# Reshaping a nanobody against a tomato LOB domain protein

The target is a LOB domain-containing protein from Solanum subgenus Lycopersicon.

Target sequence: MNDAGARGKCATCKYQRKRCQENCPLAQFFPSNKFEDFQNVSRLYKVSTIIEMLNTVADNEKMAKMVETLILEAKIRSENPVYGSIAIQNKLKLQIEETMKEIDLVRKTTDYFKEL

Starting nanobody, numbered sequentially along the chain: QVQLVESGGGLVQAGGSLRLSCAASRRNALYLAMAWFRQAPGKEREFVAKINLRSGSTTYGDSVKGRFTISRDNAEYLVYLQMDSLKPEDTAVYYCAASVSYGAGGRPEEYNYWGQGTQVTVSS

A model of the two together, with the target as the first chain:
């Protein structure tokens, strides 16, 4: 039985085949039911890189939004391996109005996207 | 931005004790390991102690083993270095460091975030 108790191993610790502690910092972002999502993200980014990105933002709401963005990007690239970046660009072109509703998120994470 | 802040440094006589503390500027900062390093004038930065924040496992530099103890409190936002049986050779600036890798060891380049350092002076 892992040390995580009732919540079980988070997706990251399960992937790494390591014990998951009660206070595991990644469990809130990659709970056990997001294992496939974590697998997709891990193909693009090392865990250390994900943590560095999360540490650039000030609060948990922004961290959660960043994780949602990483999961979406990784899923698209997983489903479109040849056209990953192009597929993202095409969807953004077709969905420009949806992006405008995300202005608050993009405004607060602009430095993050500049570094990609 | 993640910032580390050391406290608890000062002047102490040989044989004495000090406890250093290290705090992150934000409670939501994510670390997987934390360590103490020290640097005496004219010397390279030396590994002192490390704690793996997943397992609680600790590792010590040979020169401090048995005399220094690294620990964390229940809030997981403070890491301590208890320094007992202090010697003049322990005189240095002590730095707290944090890594985004559980596997970070004794090399400074494995640590992503650093404090500004706190002076410890041990007099004869």
């Amino acid at each position: 039985m892992n040390d995580a108790g009732a919540r079980g191993k988070c997706a990251t610790c399960k992937y790494q085949r390591k014990r998951c502690q009660e206070n595991c910092p990644l469990a809130q972002f990659f709970p056990s039911n997001k294992f496939e999502d974590f697998q997709n993200v891990s193909r693009l980014y090392k865990v250390s890189t994900i943590i560095e990105m999360l540490n650039t933002v000030a609060d948990n709401e922004k961290m959660a939004k960043m994780v949602e963005t990483l999961i979406l990007e990784a899923k698209i690239r997983s489903e479109n391996p040849v056209y990953g970046s192009i597929a993202i660009q095409n969807k953004l072109k077709l969905q420009i109005e949806e992006t405008m509703k995300e202005i608050d998120l993009v405004r607060k994470t602009t430095d993050y996207f500049k570094e990609l | 931005q993640v910032q580390l802040v050391e406290s608890g440094g000062g002047l102490v006589q040989a044989g004495g004790s000090l406890r250093l503390s290290c705090a992150a500027s934000r409670r939501n900062a994510l670390y997987l390991a934390m360590a103490w390093f020290r640097q005496a004038p004219g010397k390279e930065r030396e590994f002192v102690a490390k704690i793996n924040l997943r397992s609680g496992s600790t590792t010590y530099g040979d020169s401090v083993k048995g005399r220094f103890t690294i620990s964390r409190d229940n809030a997981e936002y403070l890491v301590y270095l208890q320094m007992d049986s202090l010697k003049p050779e322990d005189t240095a600036v002590y730095y707290c460091a944090a890594s985004v890798s559980y596997g970070a060891g004794g090399r400074p380049e494995e640590y992503n975030y650093w404090g500004q350092g706190t002076q410890v002076t041990v007099s004869s």

Nothing here was measured: every structure and every effect on binding is a computed prediction.

## CDR1 and its neighbouring loops

Problem: Trial 1 makes L30F/V100I in the starting nanobody, our reference (the best design so far). Binder Leu30 in CDR1 rests against target Phe29, Ile51 and Leu54, and its backbone hydrogen-bonds to Asn55. Binder Val100 in CDR3 meets target Ser48, Ile51 and Glu52. Should this pair be prioritized?

Solution: No, predicted binding falls sharply, and the model cannot place the variant reliably. Both side chains grow, so crowding around target Ile51 is plausible.

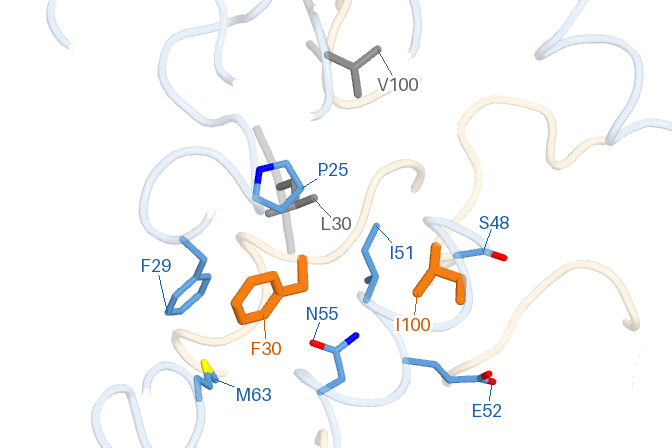
L30F/V100I near target Phe29, Ile51 and Glu52, with old side chains gray, new ones orange and target residues blue. Throughout, dashed lines are the polar contacts of just the one model drawn; only those that persist from model to model count as bonds in the text.

Problem: Trial 2 tries R26V/L30H/Y31V in CDR1. Besides Leu30's hydrophobic contacts, binder Arg26 grazes target Asn55 and Ala58, and binder Tyr31 grazes target Pro25. Is the change favourable?

Solution: No, it is predicted to be strongly unfavourable, with no dependable pose. Polar histidine may suit the greasy patch poorly, though its effect is not isolated.

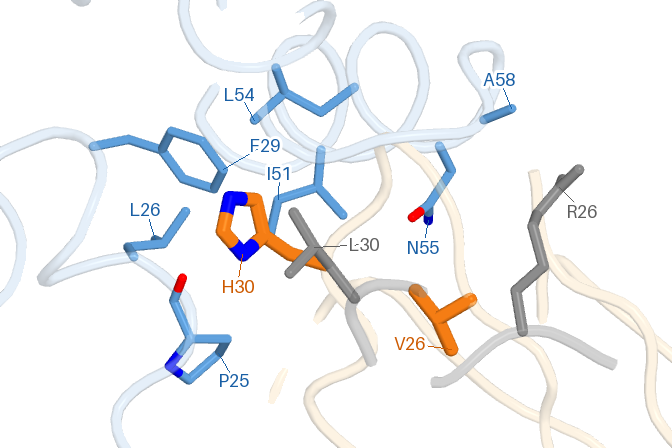
L30H and R26V overlaid on the reference pose near target Phe29, Leu54 and Ala58.

Problem: Trial 3 is L32V/R54Y/Y102N. Binder Leu32 touches target Pro25 and Ile51, while binder Tyr102 brushes target Cys24 and Pro25. In CDR2, Arg54 leans on target Lys18 and hydrogen-bonds to Gln16 and, through its backbone, Gln21. Is predicted binding tightened or loosened?

Solution: Greatly loosened, by the look of it. With the placement uncertain and all three loops altered, no single substitution can be blamed.

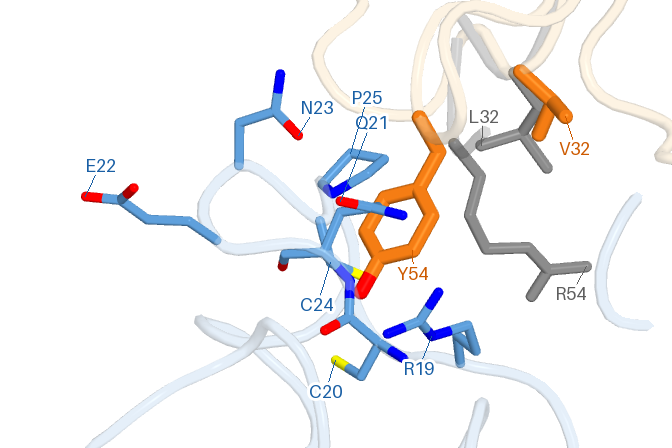
R54Y and L32V overlaid on the reference pose near target Gln21, Cys24 and Pro25.

Problem: Trial 4 makes N28T/Y31L. Binder Asn28 hydrogen-bonds to the backbone of target Ala58 and touches Met63; Tyr31 has only its faint contact with target Pro25. Is this one worth prioritizing?

Solution: No, expected binding drops steeply and no convincing complex forms. Threonine may be too short to reach the backbone that asparagine bonds to.

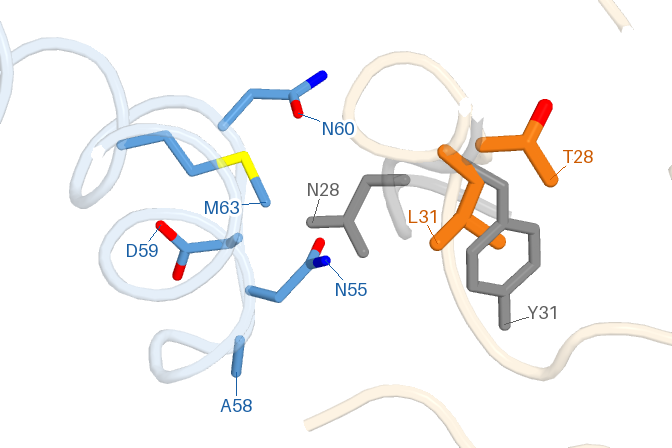
N28T/Y31L overlaid on the reference pose near target Ala58 and Met63.

## CDR2 and the target's Lys18 loop

Problem: Trial 5 introduces A29T/R54D. Binder Ala29 scarcely reaches target Asn55, and binder Arg54 lies against target Gln16, Lys18 and Gln21. Could you say whether this is favourable?

Solution: Yes, it is predicted to be favourable, and A29T/R54D becomes the reference. Binder Asp54 forms a salt bridge with target Lys18 and a backbone-to-backbone hydrogen bond with Gln21, while Thr29 remains peripheral. Binder Leu53, Ser55 and Tyr102 gain contacts with target Pro25, Arg19 and Gln16, respectively. Binder Val2 leaves target Asn55, and binder Asn112 loses its bond to Glu52. Replacing a positive charge beside lysine with a negative one probably helps, although Thr29 may contribute.

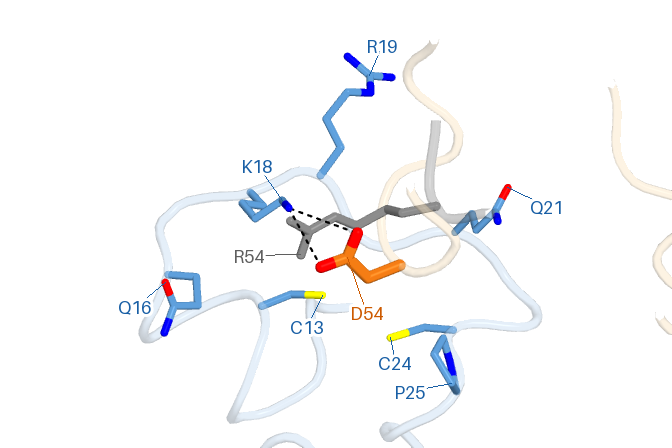
R54D among target Gln16, Lys18, Arg19 and Gln21.

Problem: Trial 6 makes D54S/G56L in CDR2. Binder Asp54 holds the salt bridge to target Lys18, and binder Gly56 just brushes target Gln21. Does modelled binding tighten or loosen?

Solution: It appears to loosen greatly. The nanobody shifts, and neither new residue keeps a steady contact. Binder Asn28, Leu53 and Ser55 also lose their hold on target Ala58, Pro25 and Arg19. Serine lacks the charge, and leucine may strain a loop shape that glycine allows.

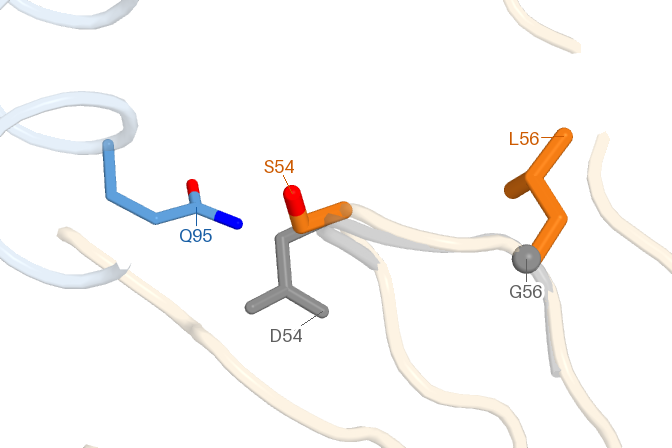
D54S/G56L, with the reference binder overlaid on the variant's pose and target Gln95 drawn.

Problem: Trial 7 tests T29A/V100P. Binder Thr29 skims target Asn55, and Val100 covers target Ser48, Ile51 and Glu52. Should it be a priority?

Solution: No, computed binding falls a long way, although Ala29 and Pro100 keep those contacts. Binder Leu32 gains target Leu26 and Tyr102 hydrogen-bonds to target Gln16, but Tyr102 leaves target Val47 and the Lys18 salt bridge disappears. Proline's restricted backbone may reshape CDR3 and disturb its neighbours.

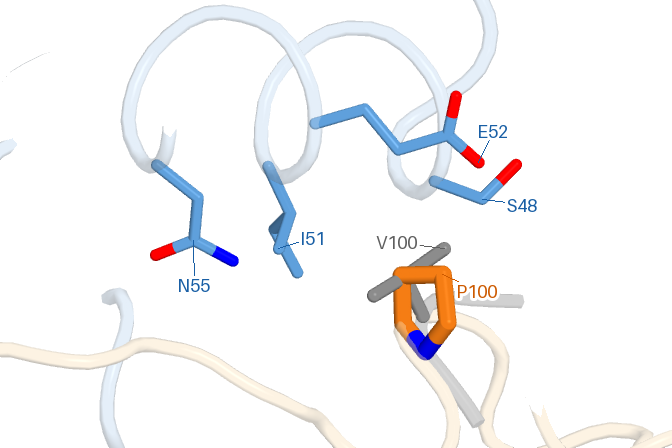
V100P beside target Ser48, Ile51 and Glu52.

Problem: Trial 8 pairs D54L/V100I, replacing the binder's partner for target Lys18 and its valine against target Ile51. Is that a favourable change?

Solution: No, the prediction is very unfavourable, without a trustworthy pose. Leucine cannot form the salt bridge, and isoleucine at 100 again appears in a poor variant; either could be responsible.

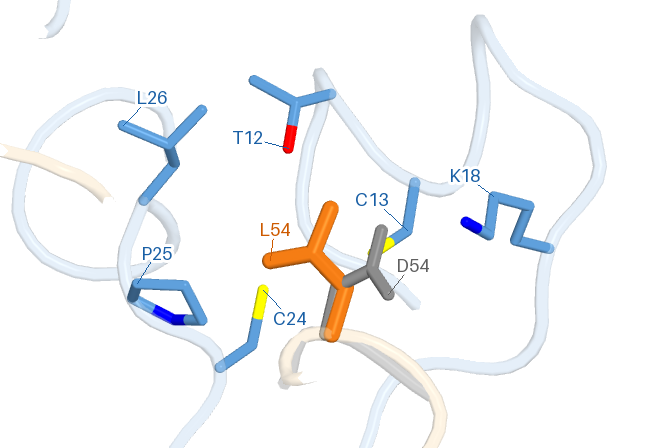
D54L overlaid on the reference pose near target Cys13, Lys18 and Cys24.

## CDR3 and the patch around target Ile51

Problem: Trial 9 is S55T/S101R/Y102F. Binder Ser55 touches target Arg19, Ser101 grazes target Ser48, and Tyr102 lies against target Gln16, Lys18 and Val47. Is predicted binding tightened or loosened?

Solution: Much loosened, it seems, and the docking is unresolved. Arginine adds bulk and positive charge to a loop near target Lys18, while phenylalanine removes a hydroxyl; either may matter.

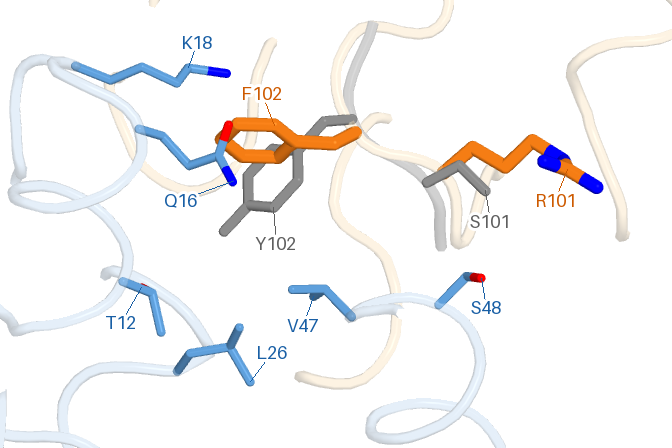
Y102F and S101R overlaid on the reference pose near target Gln16, Lys18 and Ser48.

Problem: Trial 10 makes L30V/L32S. Binder Leu30 now sits on target Pro25, Phe29 and Leu54, still bonding to Asn55 by its backbone, and binder Leu32 covers target Ile51. Would you prioritize it?

Solution: No, predicted binding falls heavily and no reliable arrangement emerges. Shortening both leucines, and making one polar, probably leaves the hydrophobic patch underfilled.

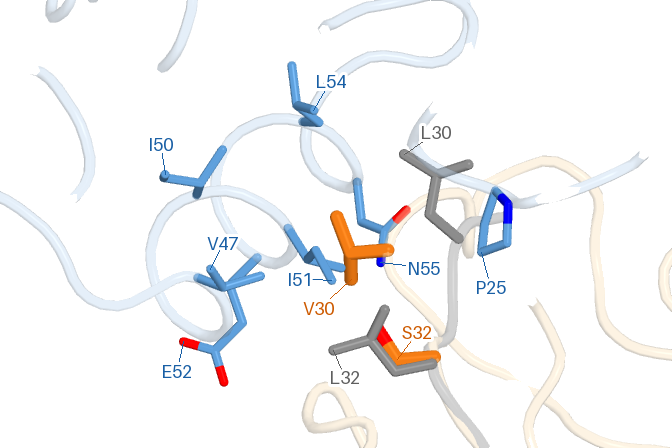
L30V/L32S overlaid on the reference pose near target Pro25, Ile51 and Leu54.

Problem: Trial 11 tries T29V/L30W/L32S, changing the same leucines and the binder threonine that skims target Asn55. Is this combination favourable?

Solution: No, it is modelled as strongly unfavourable, with no settled pose. Larger, smaller and polar replacements for Leu30 have all fared badly, suggesting a close fit, though each came with other substitutions.

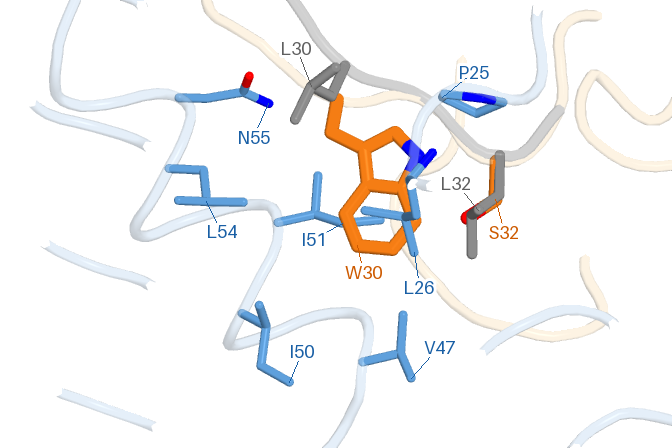
L30W and L32S overlaid on the reference pose near target Pro25, Ile51 and Leu54.

Problem: Trial 12 is L32W/D54V/G56T. Binder Leu32 contacts target Ile51, Asp54 pairs with target Lys18, and Gly56 skirts target Gln21. Does expected binding tighten or loosen?

Solution: It loosens considerably, by the look of it, and the complex is poorly defined. Tryptophan may overfill its space, while CDR2 gives up both charge and flexibility.

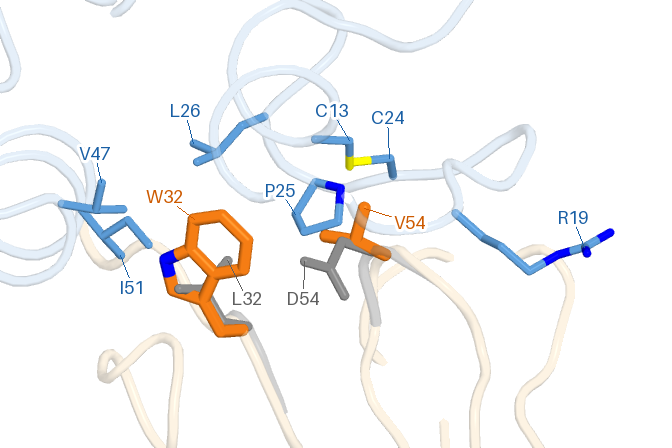
D54V and L32W overlaid on the reference pose near target Cys24, Pro25 and Ile51.

Problem: Trial 13 makes R26S/N28L/V100T. In this reference, binder Arg26 hydrogen-bonds to the backbone of target Asn55 and Val57, and Asn28 to that of Ala58. Binder Val100 still covers target Ile51. Does this deserve priority?

Solution: No, computed binding drops sharply and the placement is doubtful. Serine probably lacks the reach and leucine's side chain cannot hydrogen-bond, while threonine brings a hydroxyl to a partly greasy contact.

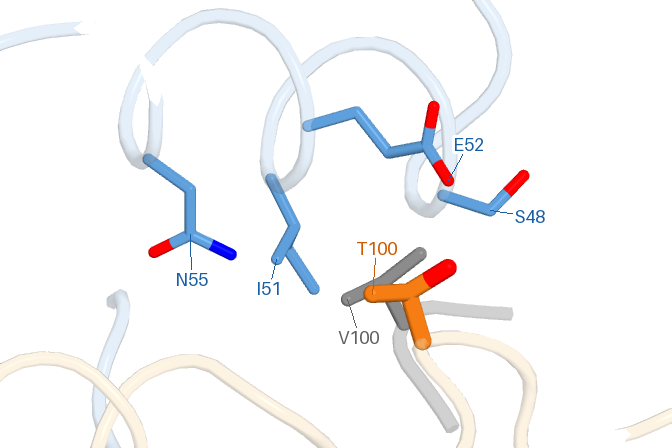
V100T beside target Ser48, Ile51 and Glu52.

Problem: Trial 14 tests S101G/Y113A in CDR3. Binder Ser101 and Tyr113 only graze target Ser48 and Glu52, respectively. Is trimming them favourable?

Solution: No, it is predicted to be highly unfavourable, with no credible pose. Such slight contacts do not explain the loss; these residues may support the loop's shape.

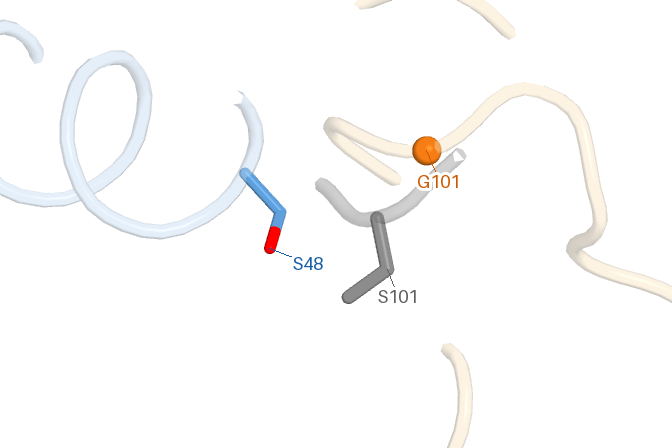
S101G beside target Ser48.

## The target's cysteine-rich corner

Problem: Trial 15 introduces D54Y/A104S/G105R. Binder Asp54 has its salt bridge to target Lys18 and backbone bond to Gln21, while Ala104 and Gly105 in CDR3 make no lasting contact. Is predicted binding tightened or loosened?

Solution: Tightened, by the look of it, and all three substitutions join the reference. Binder Tyr54 keeps the backbone bond and nestles against target Cys13, Lys18 and Cys24. Binder Leu32 gains target Leu26, and Tyr102 gains target Thr12 and Cys13. The ring's packing may outweigh the lost salt bridge, though Ser104 and Arg105, still without steady contacts, could act indirectly. Tyr54 also appeared in trial 3, so its surroundings evidently matter.

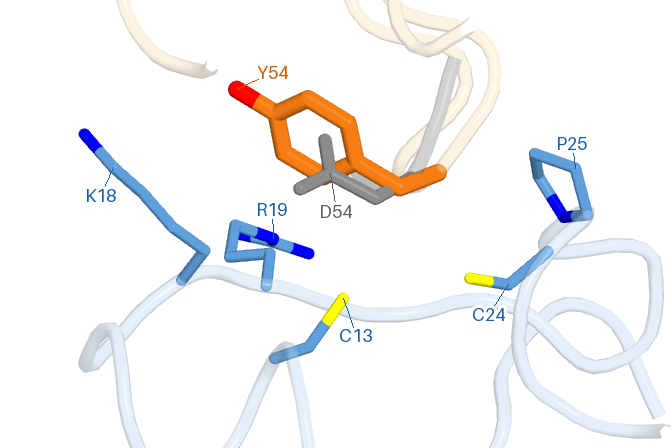
D54Y among target Cys13, Lys18 and Cys24.

Problem: Trial 16 makes T29A/Y54R, restoring two starting residues. Binder Thr29 skims target Asn55, and Tyr54 fills the corner by target Cys13, Lys18 and Cys24. Should this be prioritized?

Solution: No, predicted binding falls. Binder Ala29 stays marginal, while Arg54 touches target Cys13, Cys24 and Leu26, hydrogen-bonds to Gln16 and keeps the Gln21 backbone bond. Binder Asn28 regains target Met63, but Tyr102 loses its packing with target Thr12, Cys13 and Gln16. Arginine may compete with Tyr102 for this corner, although Ala29's part is untested alone.

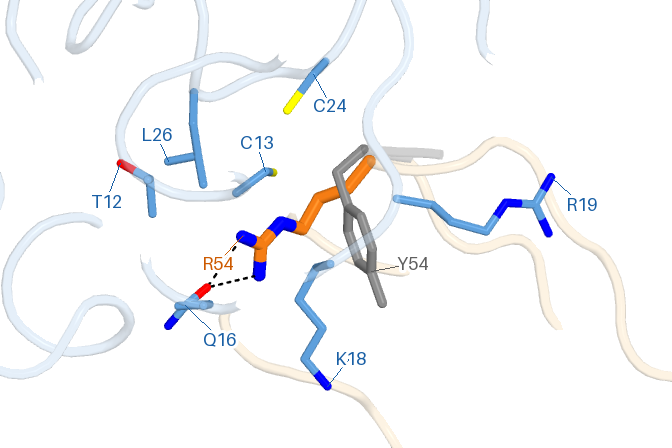
Y54R among target Cys13, Gln16, Cys24 and Leu26.

Problem: Trial 17 is Y54G/Y102F. Binder Tyr54 contacts target Cys13, Lys18 and Cys24, and Tyr102 spans target Thr12, Cys13, Gln16, Lys18 and Val47. Is the change favourable?

Solution: No, it is predicted to be very unfavourable, and the model finds no secure placement. Removing one ring probably empties the corner, and the other tyrosine's hydroxyl may be missed too.

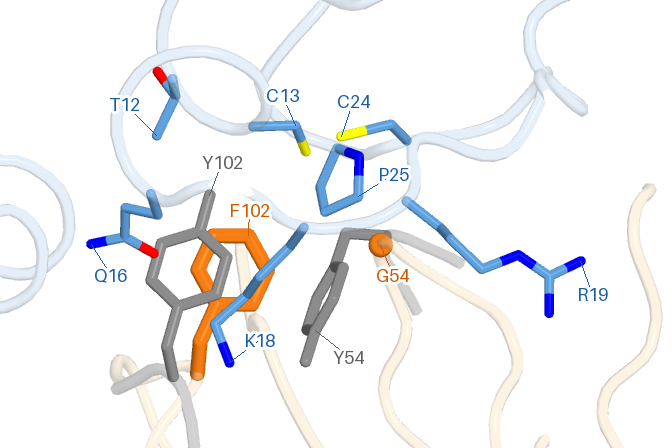
Y54G/Y102F overlaid on the reference pose near target Cys13, Lys18 and Cys24.

## The whole interface

The best design is that of trial 15, carrying A29T/R54Y/A104S/G105R relative to the start. It is predicted to bind far better than the starting nanobody, with moderate confidence in the modelled interface.

Final sequence: QVQLVESGGGLVQAGGSLRLSCAASRRNTLYLAMAWFRQAPGKEREFVAKINLYSGSTTYGDSVKGRFTISRDNAEYLVYLQMDSLKPEDTAVYYCAASVSYGSRGRPEEYNYWGQGTQVTVSS

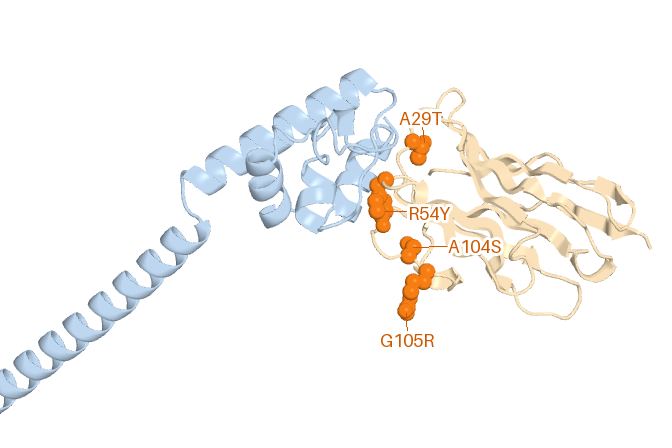
The final complex, with the target pale blue, the binder pale orange and side chains that differ from the start as orange spheres.

The predictions favor medium-sized hydrophobic side chains on the patch around target Pro25, Phe29, Ile51 and Leu54: leucines at binder positions 30, 32 and 53, and valine at 100. At the corner around target Cys13 and Lys18, they favor tyrosines at binder positions 54 and 102, with the backbone of 54 bonded to target Gln21. Aspartate at 54 offers another way to engage Lys18.

Polar contacts line the edges. Binder Arg26 bonds to the backbone of target Asn55 and Val57, binder Ser55 touches target Arg19, and framework Arg72 and Asn74 bond to target Asn23.

The predictions discourage resizing binder Leu30 or Leu32, replacing Val100, Gly56 or Asn28, trimming the CDR3 residues at 101 and 113, and putting small or aliphatic residues at 54. Since every trial combines substitutions, these preferences are inferences rather than isolated effects.